Target, small ribosomal subunit protein uS10: MSLASRRKVRIRLYGTNPADLDQVAREIVDLAKKMGVAVRGPIPLPTKRLMVTVRRAPSGQGYHTFDHWELRISKRLIDIEASERVLRRLMTIRVPDTVKIELQLI

Starting antibody Fv: VH: EVQLVQSGAEVKKPGASVKVSCKASGYTSNIVAIHWVRQAPGQGLEWIGYILPIIDTTTYRRKFQGRVTMTADTSTSTVYMELSSLRSEDTAVYYCARRDGKRTRTLAFAYWGQGTLVTVSS VL: DVQVTQSPSSLSASVGDRVTITCRSSQSLIRMDGINDLSWYLHKPGKAPQLLIYEASTRASGVPDRFSGSGSGTDFTLTISSLQPEDFATYYCQQYDSTPFTFGQGTKVEIK

In silico complex, binder last:
């Protein structure tokens, strides 16, 4: 076994619903466990917070107010040992609309 | 809602190549493989292979190995299947298909393209 | 390669009839979690195939409840409890337990 054959797949999960992120992360970890493949994570990364300011409709007094909305983007990181079998099994996971997944070979 | 839209019908001579496209819209996670299936006239459905676009990984049925190439352009959510060294037996409707990657864990093909007729005749 | 074989190859039936189609696999299709990797499709000429049943017995979204699937391991059945005019088509089973993901040869259901 060469050192080159120990490449990892880095999986980044992000979205606005932490429960959905954790569900996807659990499916990935369970898959790795069933296959006997090394896995690290899920590692929670810093939540990205985005502020959006919108103009509120006028009150009955004829003046304007503003609302501030916070969009929170949660992130999770998982590293698993790369193999053809592992990558094919990743095809079976469910990914809700609220979750974005990215893969990187490292 | 997922839609798979394929390129139009093609007429080819034996020995040529054909490249069919399949563009996905709606829920288009790159973790979901795109499969190709064909049906020759009077025959059943035949699985050709798949591509997993996120890492450009392919698996082909053995009889097509060496003649089929699948590629993906993730920026346009489009996959391509190229079949070379065409024979009259390759005349068929070619479909792209994929699983529902949101609600189920099954690999069963919930979404299909409309099909592309490829006719190979001398 | 895993082969799946359908029976019958064709049948003639009338609206309202109960129709049964069988599919036999050369290997067991049960995953480690107990789920069977078998699906059923409906296919009409000029249209894309339509998924009817997955995991042997689970009806796909939007599929009428007159369609049901049963069986486990190597023997599977698609049942149409009361055939409707739109059900005259060719039906295929498919295994997706291992590549190549093979289809049965098809069962053509024709109007009597």

The site comprised a target helix spanning E84 to T92, the following loop and a strand from I101 to L105. Residues are numbered sequentially along each chain, not by an antibody scheme. Every structure and every effect on binding described here was computed rather than measured.

The first design carried heavy-chain K102G in CDR-H3, where the lysine had rested against target P96 and formed a salt bridge with D97. The result was a predicted loss. No reliable pose emerged, but losing the charge pair or loosening the loop may have been responsible.

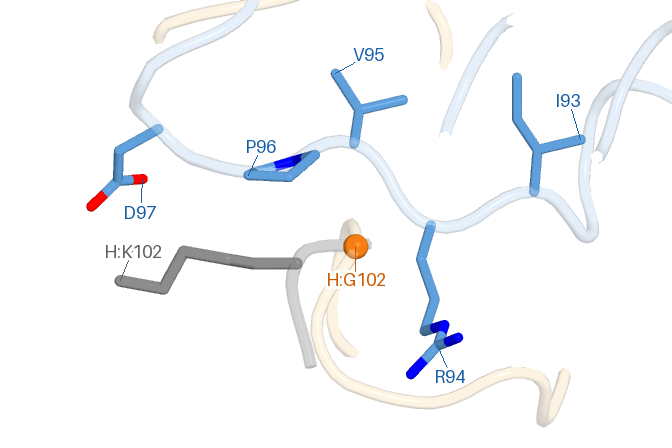
Heavy-chain K102G is overlaid on the earlier pose near target P96 and D97, with the old residue gray, the new one orange and the target blue. Here and below, any dashes link polar atoms that lie close in one sampled model; the description keeps to bonds found in a majority of the models.

The second design combined heavy-chain I31P, Y50F and G101Q. The isoleucine had contacted target L90, I101 and L103, the tyrosine had touched M91, and the glycine had made a backbone hydrogen bond with V95. This design ranked lower than the start. It could not be placed confidently, and no single substitution could be blamed.

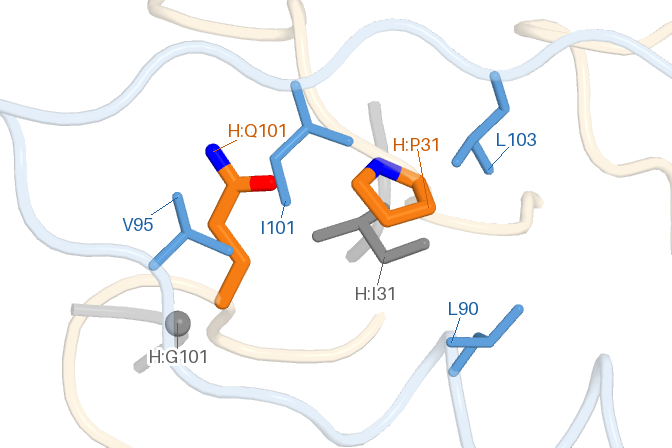
Heavy-chain I31P and G101Q are shown with target L90, V95, I101 and L103.

Next came heavy-chain Y27I, I54Y and L107F. The tyrosine had lain against target V95 and D97, hydrogen-bonding to the V95 backbone, while the isoleucine had met E102 and L103, and the leucine M91 and T92. Together the substitutions were expected to hurt. Without a dependable pose, the cause remained unclear.

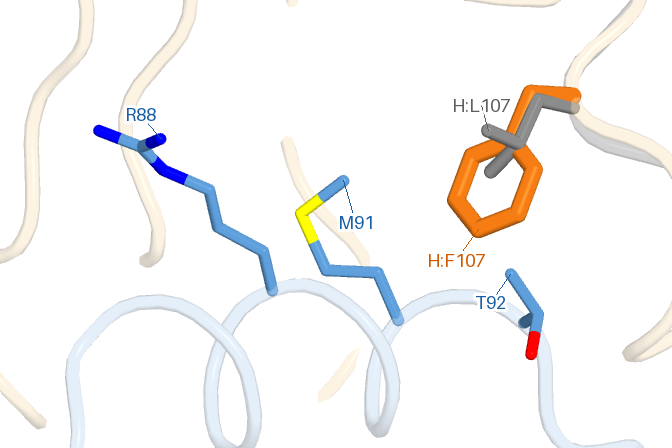
Heavy-chain L107F is overlaid on the earlier pose beside target R88, M91 and T92.

Heavy-chain R105G removed a CDR-H3 arginine that had paired with target E27 but also pressed against the like-charged R94. The design ranked higher and became the parent sequence, the basis for further substitutions. The glycine made a backbone hydrogen bond with target T92. Among other shifts, heavy-chain Y50 gained a hydrogen bond to target E84 and heavy-chain L107 reached target R88, while heavy-chain G101 lost its bond to target V95. Removing a bulky, positive side chain probably let the antibody settle against the helix.

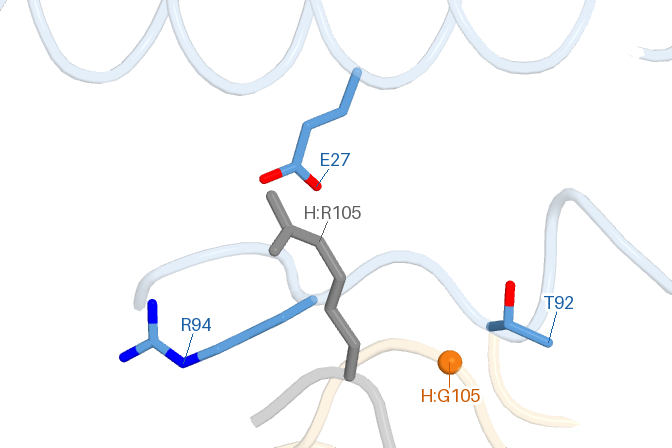
Heavy-chain R105G is shown with target E27, T92 and R94.

Heavy-chain Y50N replaced the CDR-H2 tyrosine that now bonded to target E84 and leaned on M91. A large predicted loss followed. The pose was uncertain, but asparagine was probably too short to supply both contacts.

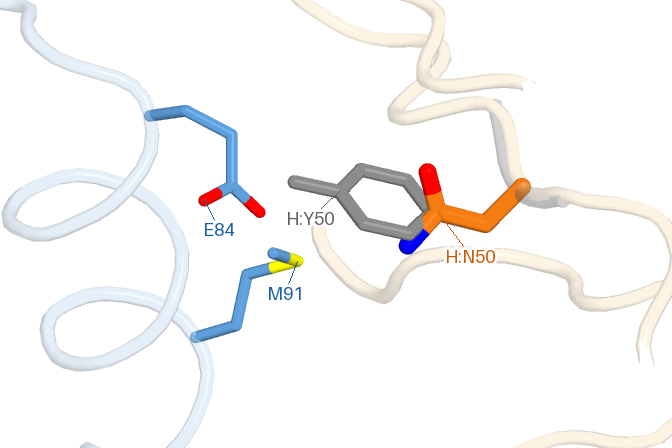
Heavy-chain Y50N is overlaid on the earlier pose beside target E84 and M91.

Another design joined heavy-chain Y50L and L107I with light-chain R31T. The tyrosine had engaged target E84 and M91, the leucine had touched R88, M91 and T92, and the arginine had lain against R89. The combination was predicted to be very harmful and gave no trustworthy pose. Disturbed packing around target M91 was plausible, although the three effects could not be separated.

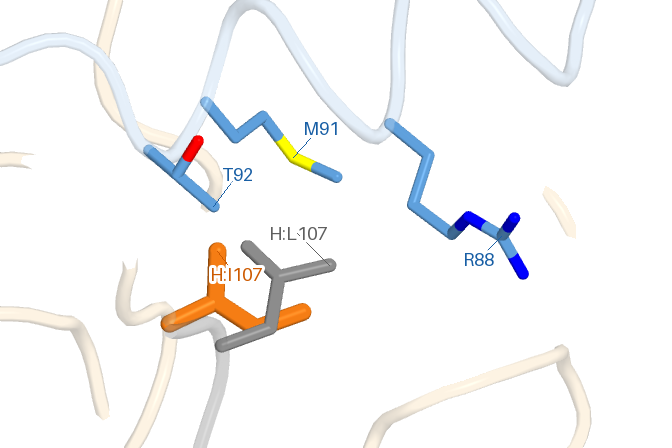
Heavy-chain L107I is shown with target R88, M91 and T92.

Heavy-chain S29L enlarged a CDR-H1 serine that had only grazed target V95. The design ranked far lower. That slight contact did not explain the result, and no convincing pose was found; leucine may have crowded the loop or altered its shape.

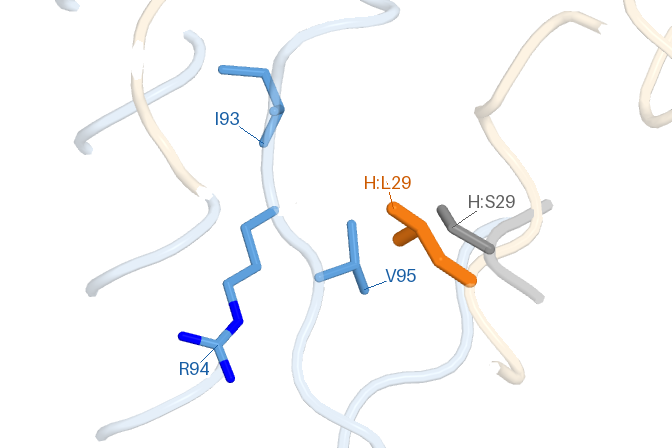
Heavy-chain S29L appears with target I93, R94 and V95.

Light-chain M32E changed a CDR-L1 methionine that had brushed target K34. This brought a predicted gain, and the design became the parent sequence. The glutamate formed salt bridges with target R85 and R89, while heavy-chain I31 gained contact with target M91 and heavy-chain R99 lost some packing. The two target arginines lay one helical turn apart, so a carboxylate able to reach both likely suited this surface better than a neutral side chain.

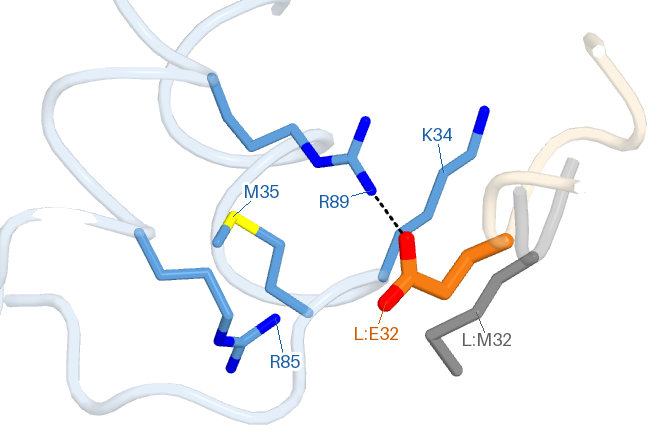
Light-chain M32E is shown with target K34, M35, R85 and R89.

Heavy-chain G105R restored arginine where the glycine now only skimmed target T92. The predicted effect was negative, so glycine stayed. The arginine recovered its salt bridge with target E27 and again lay against R94, while heavy-chain I31 lost contact with target M91. The charge pair apparently did not repay the cost of fitting a long side chain here.

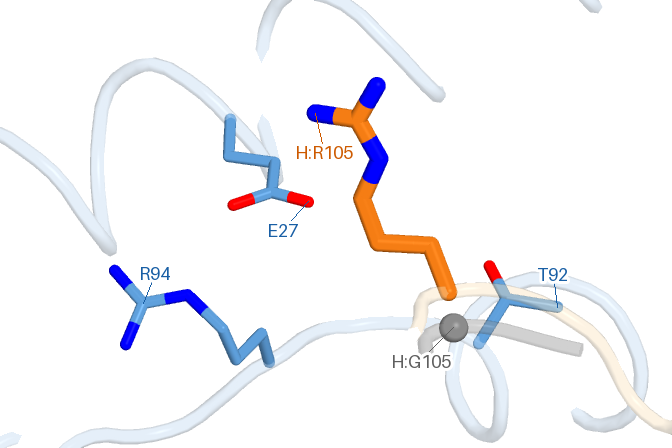
Heavy-chain G105R appears with target E27, T92 and R94.

Heavy-chain G101N added a side chain at a CDR-H3 position that no longer had a consistent target contact. It was predicted to be harmless but offered no advantage and was not kept. The asparagine scarcely reached target R94, probably too little contact to matter.

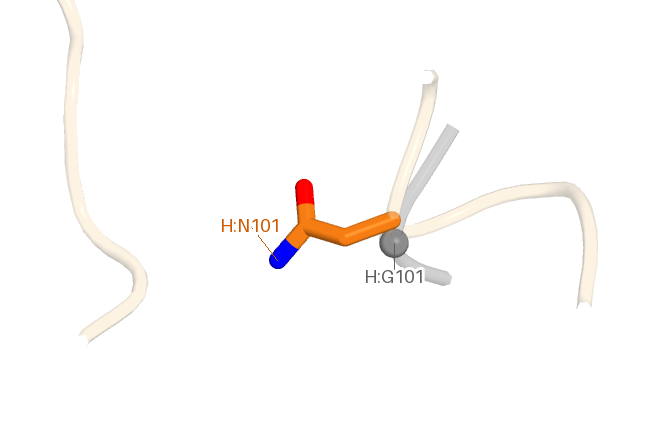
Heavy-chain G101N is shown with no target residue near enough to draw.

Light-chain E32D shortened the acidic side chain that bridged target R85 and R89. The ranking was essentially unchanged, and the parent sequence retained glutamate. Aspartate paired only with target R89, and light-chain D97 lost its own bridge to that residue. Negative charge here seemed to matter more than the exact pairing.

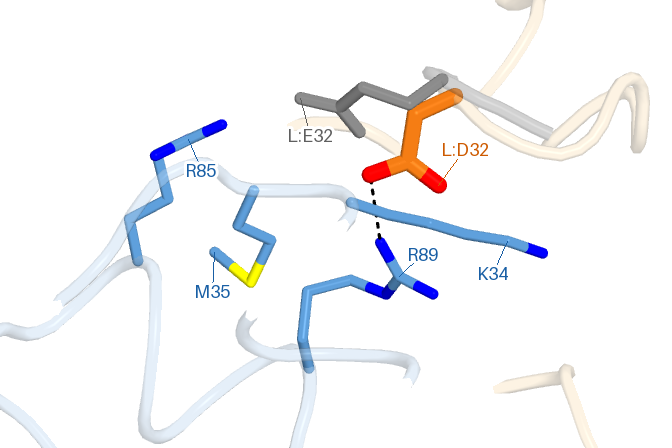
Light-chain E32D appears with target K34, M35, R85 and R89.

Heavy-chain G105E and L107Y were then combined with light-chain F101I. The glycine had lightly touched target T92, the leucine had covered R88, M91 and T92, and the phenylalanine had rested on R88. The predicted effect was strongly negative. No pose was reliable, though added bulk against the helix and the loss of an aromatic contact could each have contributed.

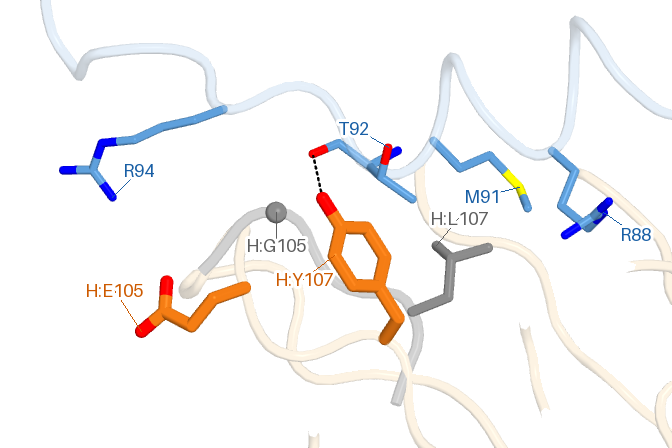
Heavy-chain L107Y and G105E are shown with target R88, M91, T92 and R94.

The next design carried heavy-chain Y50F, K102R and G105R. The tyrosine had contacted target E84 and M91, whereas the lysine and glycine had only grazed R94 and T92, respectively. It ranked far below the parent sequence. Phenylalanine kept the contact with target M91 but lacked the hydroxyl that had bonded to E84. Heavy-chain R102 paired with target D97, and heavy-chain R105 with target E27, again close to the positive R94. Heavy-chain I31 and A33 both lost contact with target M91. The new salt bridges apparently could not offset the disruption along the helix.

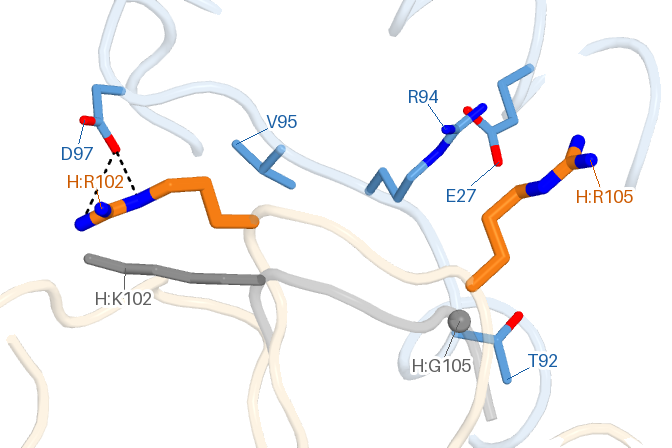
Heavy-chain G105R and K102R appear with target E27, T92, R94 and D97.

Heavy-chain T57Y was introduced with light-chain R31N and S98E. The threonine had made marginal contact with target L3, L87 and L105, the arginine had pressed against the like-charged R89, and the serine had brushed R88. The set was predicted to be helpful and entered the parent sequence. The tyrosine packed against target E84 and L87, while the asparagine and glutamate only grazed R89 and R88, respectively. Light-chain D33 gained salt bridges with target K34 and R89, although light-chain D97 lost its bridge to the latter. Fuller packing and reduced repulsion were both plausible reasons, but neither was isolated.

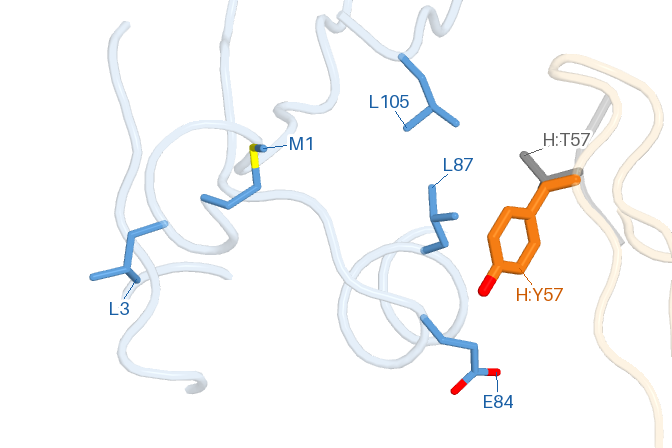
Heavy-chain T57Y is shown with target L3, E84, L87 and L105.

Light-chain N31D put a negative charge where the asparagine had just reached target R89. The predicted effect was neutral, and asparagine was retained. Aspartate packed against target R89 and formed a salt bridge with it, perhaps adding little because light-chain E32 and D33 already engaged that arginine.

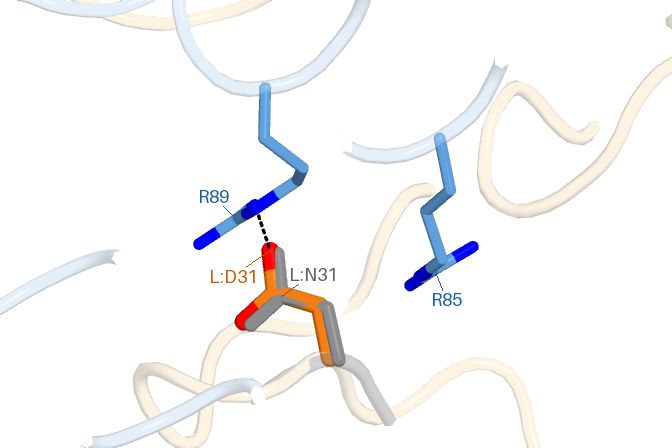
Light-chain N31D appears with target R85 and R89.

The best design carried heavy-chain T57Y and R105G with light-chain R31N, M32E and S98E. It ranked far higher than the start, and its interface was predicted with moderate confidence.

Final sequence: VH: EVQLVQSGAEVKKPGASVKVSCKASGYTSNIVAIHWVRQAPGQGLEWIGYILPIIDYTTYRRKFQGRVTMTADTSTSTVYMELSSLRSEDTAVYYCARRDGKRTGTLAFAYWGQGTLVTVSS VL: DVQVTQSPSSLSASVGDRVTITCRSSQSLINEDGINDLSWYLHKPGKAPQLLIYEASTRASGVPDRFSGSGSGTDFTLTISSLQPEDFATYYCQQYDETPFTFGQGTKVEIK

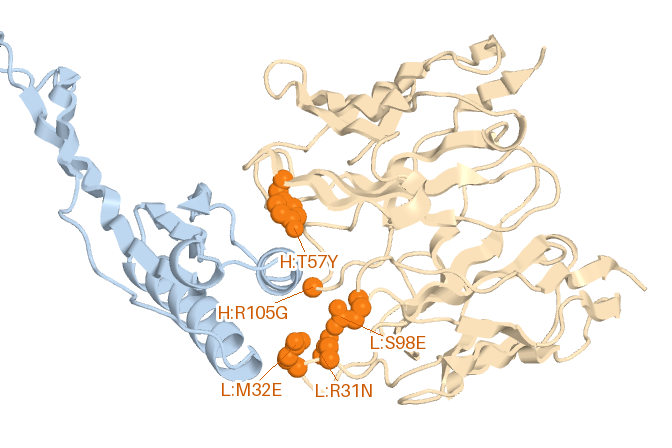
The final complex is shown with the target pale blue, the antibody pale orange and side chains that differ from the start as orange spheres.

Overall, the predictions favored a hydrophobic center with polar and acidic partners along the target helix. Heavy-chain I31, A33, Y50, L52 and L107 surrounded target M91, whose backbone accepted a hydrogen bond from heavy-chain R99. Heavy-chain I54, I55 and Y57 extended the packing over target L87, L103 and L105. Target E84 took hydrogen bonds from heavy-chain Y50 and light-chain T99, and light-chain F101 lay against target R88.

The clearest predicted preferences were tyrosine at heavy-chain 50, glycine at heavy-chain 105 and either acidic residue at light-chain 32, facing the target's arginines. The predictions argued against leucine at heavy-chain 29 and against a long, positive side chain beside target R94. Replacing heavy-chain L107 also looked risky, though it was only tried in combination. Extra salt bridges were not favored when they came at the expense of packing around target M91.